The target is an EfeO-type cupredoxin-like domain-containing protein, possibly a single domain of it.

Target sequence: MTAAPATASPTVAVTDTPAPTETSAPVTETATPSPTNGGGQSVTIDLVAENVAFDTGTLTVPSGAEVTVSFDNRDSVPHNLAVYETVSADNPVFVGEIFSGPAQMTYTFTAPGEPGIYFFRCDVHPQQMTGDFIVE

Starting nanobody, numbered sequentially along the chain: QVQLVESGGGLVQAGGSLRLSCTASGRTDILDEMAWFRQAPGKEREFLATVDLDTDKTYYMDSVKGRFTISRDKGKNTVYLQMDSLKPEDTAVYYCTAYAYSDGLQEYWGQGTQVTVSS

The two are predicted to dock like this:
């Protein structure tokens, strides 16, 4: 299923981000450009944080899709999901609300339009809880 | 086994400062993170701040950022919570917690120390 666009809840300056200097892999599948499909794709992702770890190291969404993340924080410590253009975390795509568990949170945001490998993490535990946010 | 003992709680006037201490004993070499929570009467427990014991990186909730500072000694046995510009709404039992990640999440809690802020 495809990613759902985020509600613009965080008005972060994602578009002010310098391009990443490191491209370790080509974008997957060079698709024929299709600028007319914005807002037509939605994806729902179930994500779990437990033992200060995400249950996956990879999230994959279609470019420009509406993303809904059902985030289950099973720990007592706070977690969030945040998505950045690069591992430096200087250029946010989406920064979810930080909350303590056990509890659940639903995040919504629009995936980037440019295919590529982006970065997700927990902002509270950036060394332990990271992964690739793949936009196709 | 890890045991945590909080100290430094008490009564303080609004606008004042207080420094809480949490001393860990037992198998403290396994600890990866220590944190502070509080629980005011009739409210849910609230996370305040945490420190990574390997990197010394800290994180604060917005409600206390700028007023509270978590720090530790380099021995990993004691963490502190410096609380400045205290308000009556900071009245709560304050808990120290500690975490070890290497064999699943192991979570330890102290018994808590009372902080009361009077106007």
């Amino acid at each position: 299923m495809t990613a759902a666009p985020a509600t613009a809840s965080p008005t972060v300056a994602v578009t002010d981000t310098p391009a990443p200097t490191e491209t370790s892999a080509p974008v997957t599948e060079t698709a024929t450009p299709s600028p007319t499909n914005g807002g037509g794709q939605s994806v729902t992702i179930d994500l779990v944080a437990e033992n200060v770890a995400f249950d996956t190291g990879t999230l994959t969404v279609p470019s420009g899709a509406e993303v809904t993340v059902s985030f289950d924080n099973r720990d007592s410590v706070p977690h969030n999901l945040a998505v950045y253009e690069t591992v430096s975390a200087d250029n946010p795509v989406f920064v979810g609300e930080i909350f303590s568990g056990p509890a659940q949170m639903t995040y919504t945001f629009t995936a980037p339009g440019e295919p590529g490998i982006y970065f997700f993490r927990c902002d509270v535990h950036p060394q332990q809880m990271t992964g690739d946010f793949i936009v196709e | 086994q890890v045991q945590l003992v909080e100290s430094g709680g008490g009564l303080v006037q609004a606008g004042g400062s207080l420094r809480l201490s949490c001393t860990a004993s037992g198998r403290t070499d396994i600890l990866d993170e220590m944190a502070w929570f509080r629980q005011a009467p009739g409210k849910e427990r609230e996370f305040l701040a945490t420190v990574d014991l390997d990197t010394d990186k800290t994180y604060y909730m917005d409600s206390v950022k700028g007023r509270f500072t978590i720090s530790r000694d380099k021995g990993k046995n004691t963490v502190y919570l410096q609380m400045d510009s205290l308000k009556p709404e900071d009245t709560a039992v304050y808990y120290c917690t500690a975490y070890a990640y290497s064999d699943g999440l192991q979570e330890y809690w102290g018994q808590g120390t009372q902080v009361t802020v009077s106007s």

The structures and binding changes described here are all computed predictions, not experimental observations.

## Candidate 1

The nanobody's Thr55 goes to Val and Tyr59 to Phe in CDR2, and Leu105 to Gly in CDR3. Thr55 has no lasting contact, Tyr59 rests on the target's Ile98 and Val124, and Leu105 covers its Asn51, Val52 and Asp75.

The candidate comes out far behind the start in the prediction, with no reliable docking. Removing the leucine side chain is a plausible cause, though it is not tested alone.

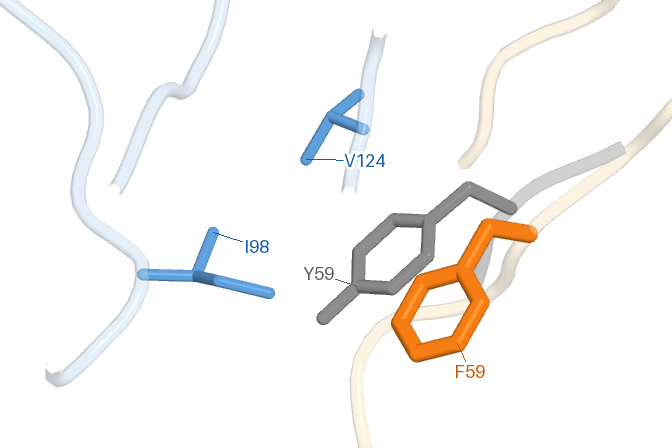
Tyr59 to Phe is overlaid on the earlier pose near Ile98 and Val124, with the old side chain gray, the new one orange and target residues blue. Throughout, dashed lines are the polar contacts of just the one model drawn; the text counts only contacts that most of the models share.

## Candidate 2

In the starting CDR2, Lys57 goes to Trp and Tyr59 to Leu. Lys57 holds no steady contact, while Tyr59 meets the target's Ile98 and Val124.

Predicted affinity is much higher, making this the best design so far. The binder repositions: Trp57 lies against the target's Val124 and Pro126, Leu59 against Asp123, and framework Met61 reaches the target's Ile98. A broad indole suits nonpolar valine and proline surfaces, which may explain the gain, but the two substitutions share the credit.

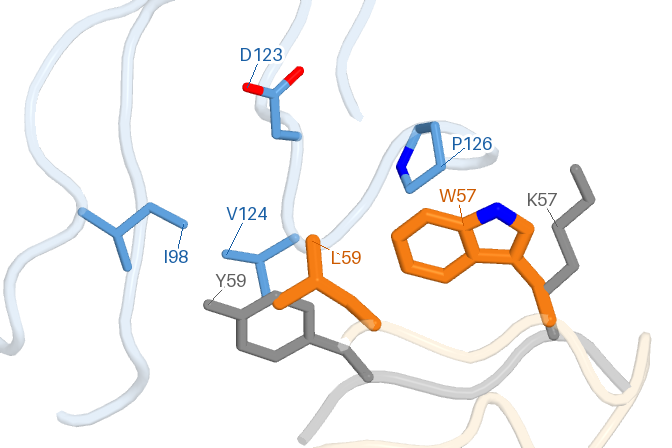
Tyr59 to Leu and Lys57 to Trp are shown with the target's Ile98, Asp123, Val124 and Pro126.

## Candidate 3

Next come Asp52 to Asn in CDR2, and Tyr99 to Ser and Glu107 to Val in CDR3. Asp52 now hydrogen-bonds to the target's Gln128, Tyr99 leans on Val77, and Glu107 hydrogen-bonds to Ser76.

Together they are predicted to stabilize the complex, giving a new best design so far. The binder moves, and Asn52 only grazes the target's Gln127 and Gln128, Ser99 its Val77, and Val107 its Ser76 and Val77. These lighter contacts don't explain the gain, although shedding negative charge might help against an acidic target.

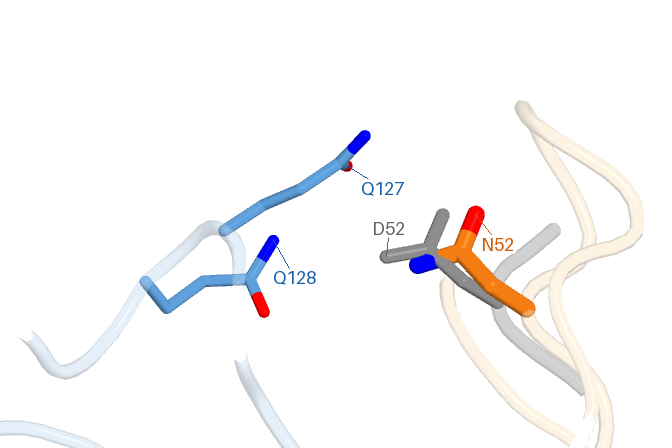
Asp52 to Asn is shown beside the target's Gln127 and Gln128.

## Candidate 4

CDR3 takes Leu105 to Asn and Val107 to Ile. Leu105 sits against the target's Asp75 and Val77 and makes a backbone hydrogen bond to Asn51, while Val107 skims Ser76 and Val77.

Predicted affinity is much lower than for candidate 3. In an altered pose, Asn105 meets the target's Asn51 and hydrogen-bonds to Asp75, Ile107 presses on Ser76 and Val77, and Leu59 loses the target's Asp123. An exposed hydrogen bond may be poor compensation for leucine's nonpolar cover.

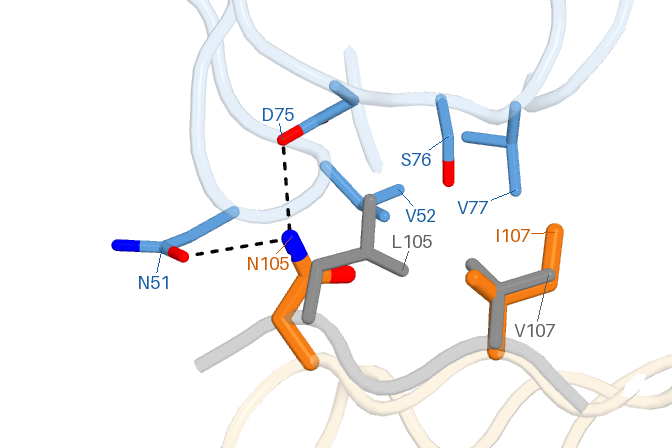
Leu105 to Asn and Val107 to Ile are shown near the target's Asn51, Asp75, Ser76 and Val77, with the old binder overlaid on the new pose.

## Candidate 5

The substitutions are Trp57 to Lys, Leu59 to Tyr and Leu105 to Pro. Trp57 rests on the target's Pro126, Leu59 on Asp123 and Val124, and Leu105 on the Asn51, Asp75 and Val77 patch.

This falls far behind candidate 3 in the prediction, and no trustworthy complex emerges. It undoes candidate 2's substitutions, and proline, which restricts the backbone and lacks an amide hydrogen, could also distort CDR3.

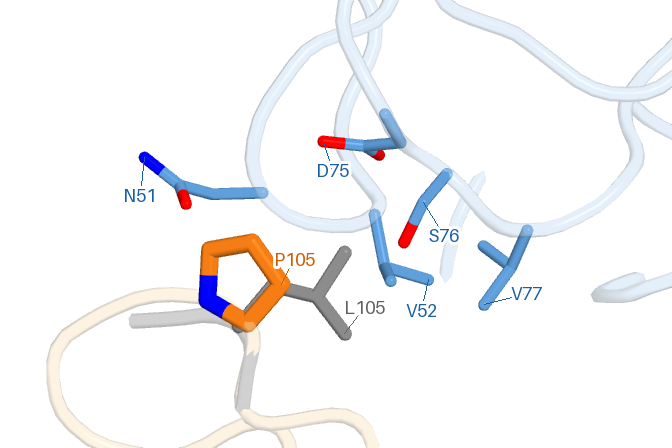
Leu105 to Pro is overlaid on the earlier pose near the target's Asn51, Asp75 and Val77.

## Candidate 6

Here Glu33 goes to Leu in CDR1, and Leu105 to His. Glu33 hydrogen-bonds to the target's His125, and Leu105 touches Asn51, Asp75 and Val77.

The pair is predicted to destabilize the complex severely, leaving no credible binding mode. Leucine cannot replace the bond to His125, and histidine is flatter and more polar than leucine, so either could contribute.

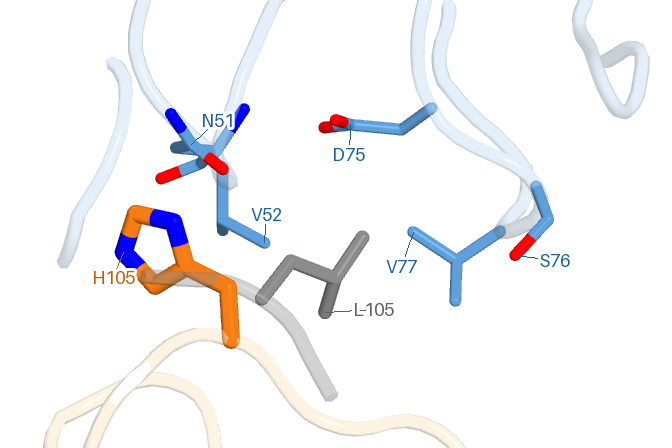
Leu105 to His is overlaid on the earlier pose near the target's Asn51, Asp75 and Val77.

## Candidate 7

Glu33 to Thr is paired with Trp57 to Phe, replacing the binder's partners for the target's His125 and Pro126, respectively.

Predicted affinity is about unchanged, so candidate 3 stays. Thr33 makes no lasting contact, Phe57 still covers Pro126, and the binder's Tyr101 picks up His125. The Glu33 bond therefore seems dispensable here, and a smaller aromatic ring appears adequate at 57.

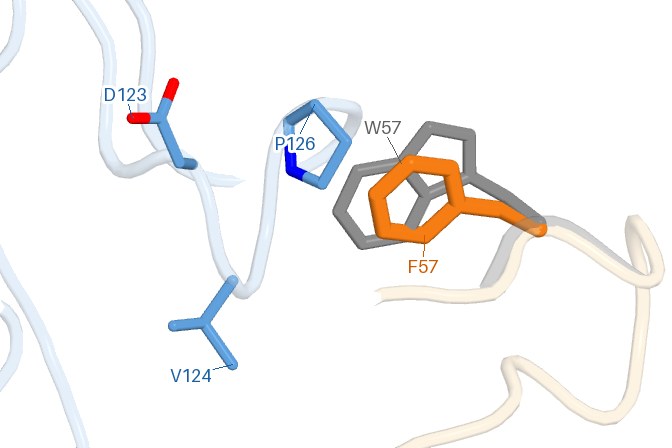
Trp57 to Phe is shown near the target's Asp123, Val124 and Pro126, with the old binder overlaid on the new pose.

## Candidate 8

This candidate has Leu59 to Phe and Ser99 to Gly. Leu59 contacts the target's Asp123 and Val124, and Ser99 brushes Val77.

It comes out roughly level with candidate 3 in the prediction and is not kept. Phe59 adds the target's Ile98 and framework Phe47 gains Val124, while Gly99 loses touch and Tyr101 lets go of the target's Gln128. Gains and losses may cancel. Phe59's tolerance here suggests that candidate 1's trouble lay elsewhere.

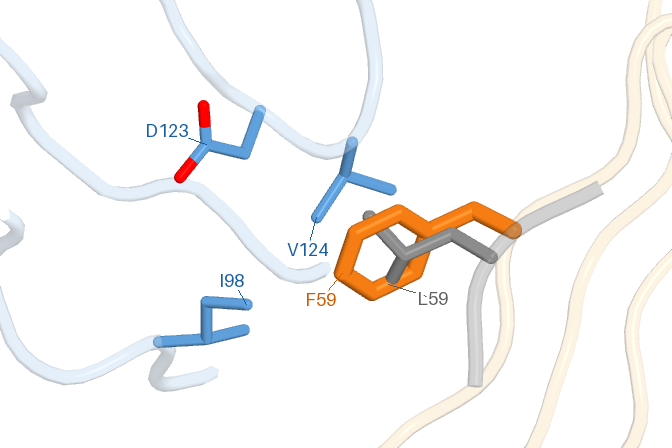
Leu59 to Phe is shown with the target's Ile98, Asp123 and Val124.

## Candidate 9

CDR2 receives Thr50 to Val and Leu59 to Asp, and CDR3 Tyr101 to Trp. Thr50 grazes the target's Val124, Leu59 lies on Asp123 and Val124, and Tyr101 on Val52 and Gln128.

Predicted affinity is lower, and candidate 3 remains ahead. As the binder resettles, Trp101 adds the target's His125 and Trp57 hydrogen-bonds to the Asp123 backbone. Val50 still only grazes Val124, and Asp59 makes faint contact with Ile98, Asp123 and Val124. Putting a carboxylate beside the target's Asp123 is a likely cost.

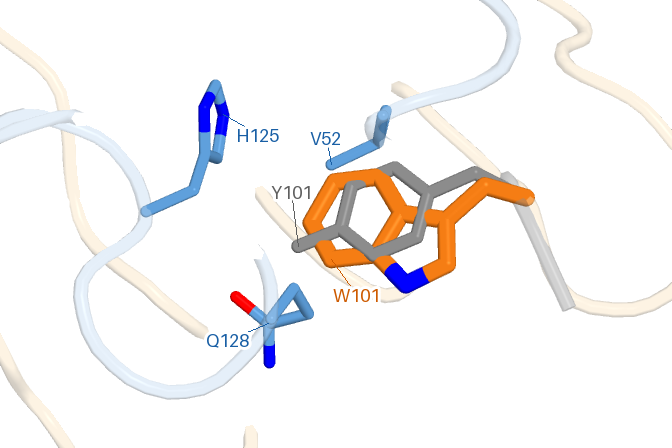
Tyr101 to Trp is shown near the target's Val52, His125 and Gln128, with the old binder overlaid on the new pose.

## Candidate 10

Leu31 to Ile in CDR1 joins Trp57 to Lys and Tyr101 to Leu. Leu31 has no regular partner, Trp57 covers the target's Pro126, and Tyr101 spans Val52 and Gln128.

The prediction puts this far behind candidate 3, without a dependable pose. Losing both aromatic rings probably removes too much contact surface.

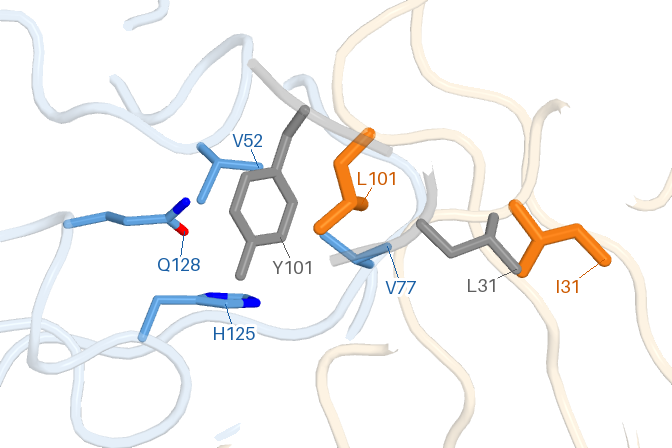
Tyr101 to Leu and Leu31 to Ile are shown with the target's Val52, Val77, His125 and Gln128.

## Candidate 11

The substitutions are Thr55 to Gln and Val107 to Gln. Thr55 lightly touches the target's Gln127, and Val107 its Ser76 and Val77.

They are predicted to destabilize the complex greatly, so candidate 3 stands. The binder reorients, with Gln55 against the target's Gln127, Gln107 hydrogen-bonded to Ser76 and Tyr101 against His125. These added contacts don't account for the loss.

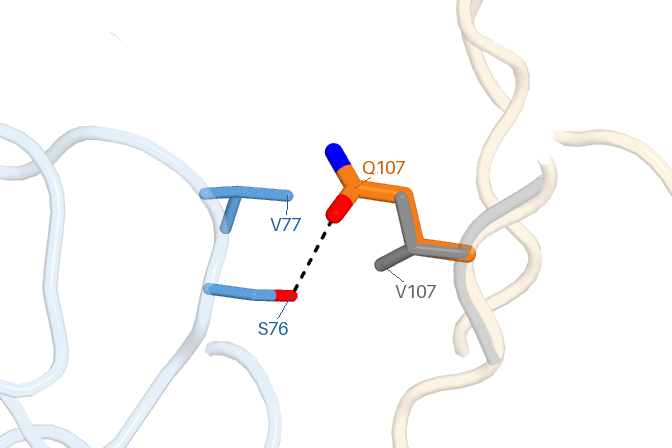
Val107 to Gln is shown beside the target's Ser76 and Val77.

## Candidate 12

Leu59 goes to Asn, Ser99 to Trp and Leu105 to Ala. Leu59 meets the target's Asp123 and Val124, Ser99 skims Val77, and Leu105 touches Asn51, Asp75 and Val77.

Predicted affinity is far below candidate 3's. In a rearranged interface, Asn59 hydrogen-bonds to the target's Asp123 backbone, and Trp99 lies on Val77. The backbones of Gly104 and Ala105 bond to the target's Ser76, which Val107 also leans on, and Gly104 bonds to Asn51 too. These additions apparently cannot replace the leucines' nonpolar packing.

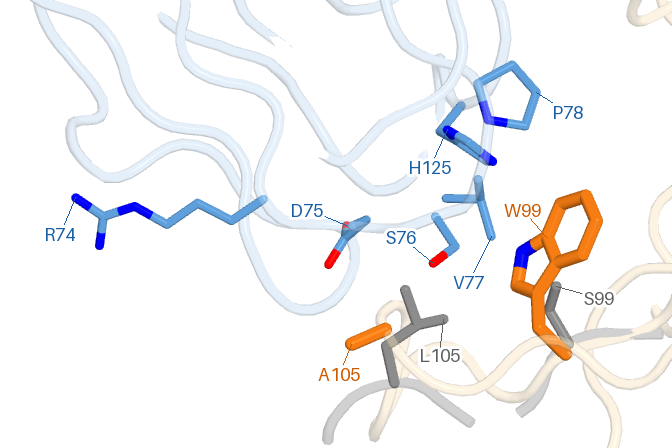
Leu105 to Ala and Ser99 to Trp are shown near the target's Asp75, Ser76, Val77 and His125, with the old binder overlaid on the new pose.

## Candidate 13

Glu33 to Asn comes with Tyr101 to Val. Glu33 bonds to the target's His125, and Tyr101 bridges Val52 and Gln128.

This lands far behind candidate 3 in the prediction. The pose changes, Asn33 only brushes the target's Val124 and His125, and Val101 keeps Val52 but not Gln128. Since candidate 7 tolerates losing Glu33, the missing ring is the likelier cause.

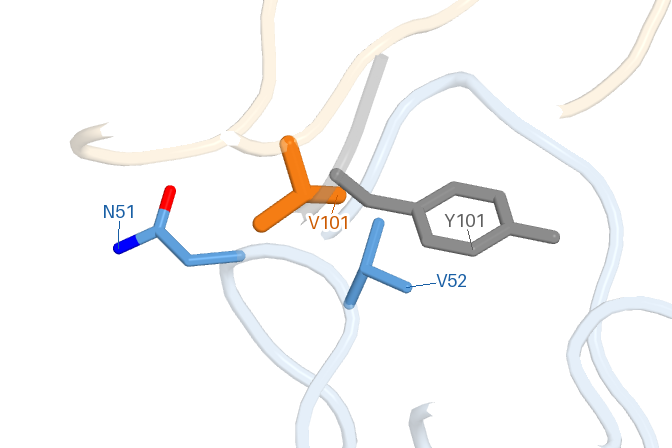
Tyr101 to Val is shown near the target's Asn51 and Val52, with the old binder overlaid on the new pose.

## Candidate 14

The changes are Leu31 to Ile in CDR1 and Asp56 to Gly in CDR2. Neither original residue keeps a contact with the target.

Predicted affinity is higher than for candidate 3, and this becomes the best design so far. The new residues also stay clear of the target, but the binder shifts and Trp57 gains a hydrogen bond to the target's Asp123 backbone. The effect looks indirect: glycine may ease the CDR2 turn while removing a negative charge, though Ile31 could contribute.

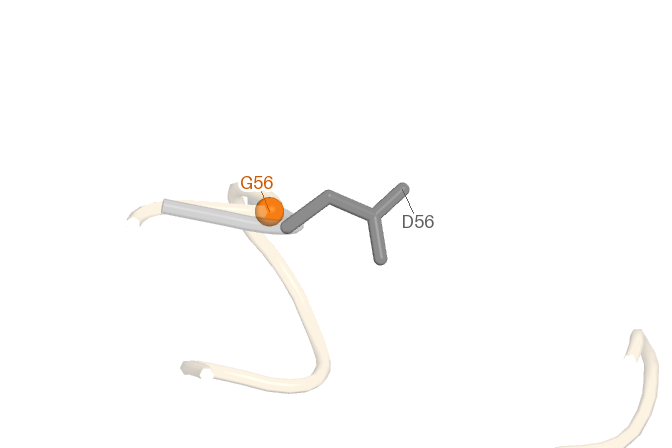
Asp56 to Gly is shown with the old binder overlaid on the new pose and no target residue close enough to draw.

## Candidate 15

Thr58 goes to Val in CDR2, with Tyr101 to Ser and Gly104 to Pro in CDR3. Thr58 grazes the target's Ala3 and Ala4, Tyr101 rests on Val52 and Gln128, and Gly104 brushes Asn51.

Relative to candidate 14, the set is predicted to destabilize the complex sharply, with no convincing docking. Serine gives up the ring at 101, and proline may force an unsuitable CDR3 shape.

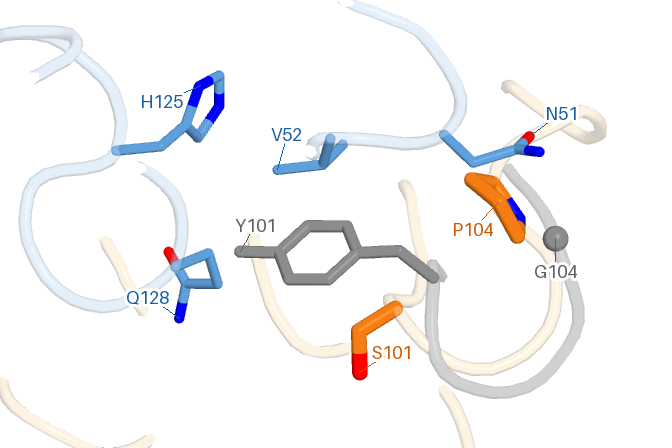
Tyr101 to Ser and Gly104 to Pro are overlaid on the earlier pose near the target's Asn51, Val52, His125 and Gln128.

## What the predictions favor

Candidate 14 is the overall best, with a confidently modelled interface and much higher predicted affinity than the start. It carries Leu31 to Ile, Asp52 to Asn, Asp56 to Gly, Lys57 to Trp, Tyr59 to Leu, Tyr99 to Ser and Glu107 to Val.

Final sequence: QVQLVESGGGLVQAGGSLRLSCTASGRTDIIDEMAWFRQAPGKEREFLATVNLDTGWTLYMDSVKGRFTISRDKGKNTVYLQMDSLKPEDTAVYYCTASAYSDGLQVYWGQGTQVTVSS

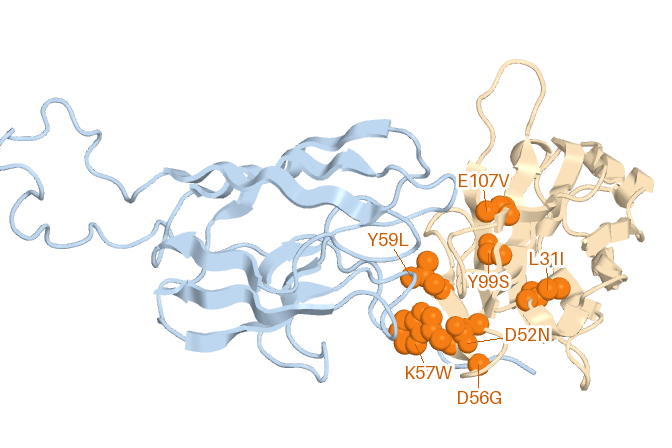
The final complex has the target in pale blue, the binder in pale orange and side chains that differ from the start as orange spheres.

The predictions favor nonpolar and aromatic cover of the target's loops, although no substitution is tested alone. In CDR2, that means Trp or Phe at 57 over the target's Pro126, and Leu or Phe at 59 against its Ile98, Asp123 and Val124. Framework Phe47 and Met61 add support around the target's Pro78 and Ile98.

In CDR3, they favor Tyr101 across the target's Val52 and Gln128, and Leu105 against its Asn51, Val52, Asp75 and Val77. Every candidate replacing either comes out behind. Small residues suffice at binder positions 99 and 107, and Glu33's bond to the target's His125 appears negotiable.

The predictions argue against a nonaromatic residue at 101, an acid at 59 beside the target's Asp123, proline at 104 or 105, and trading leucine packing for extra hydrogen bonds.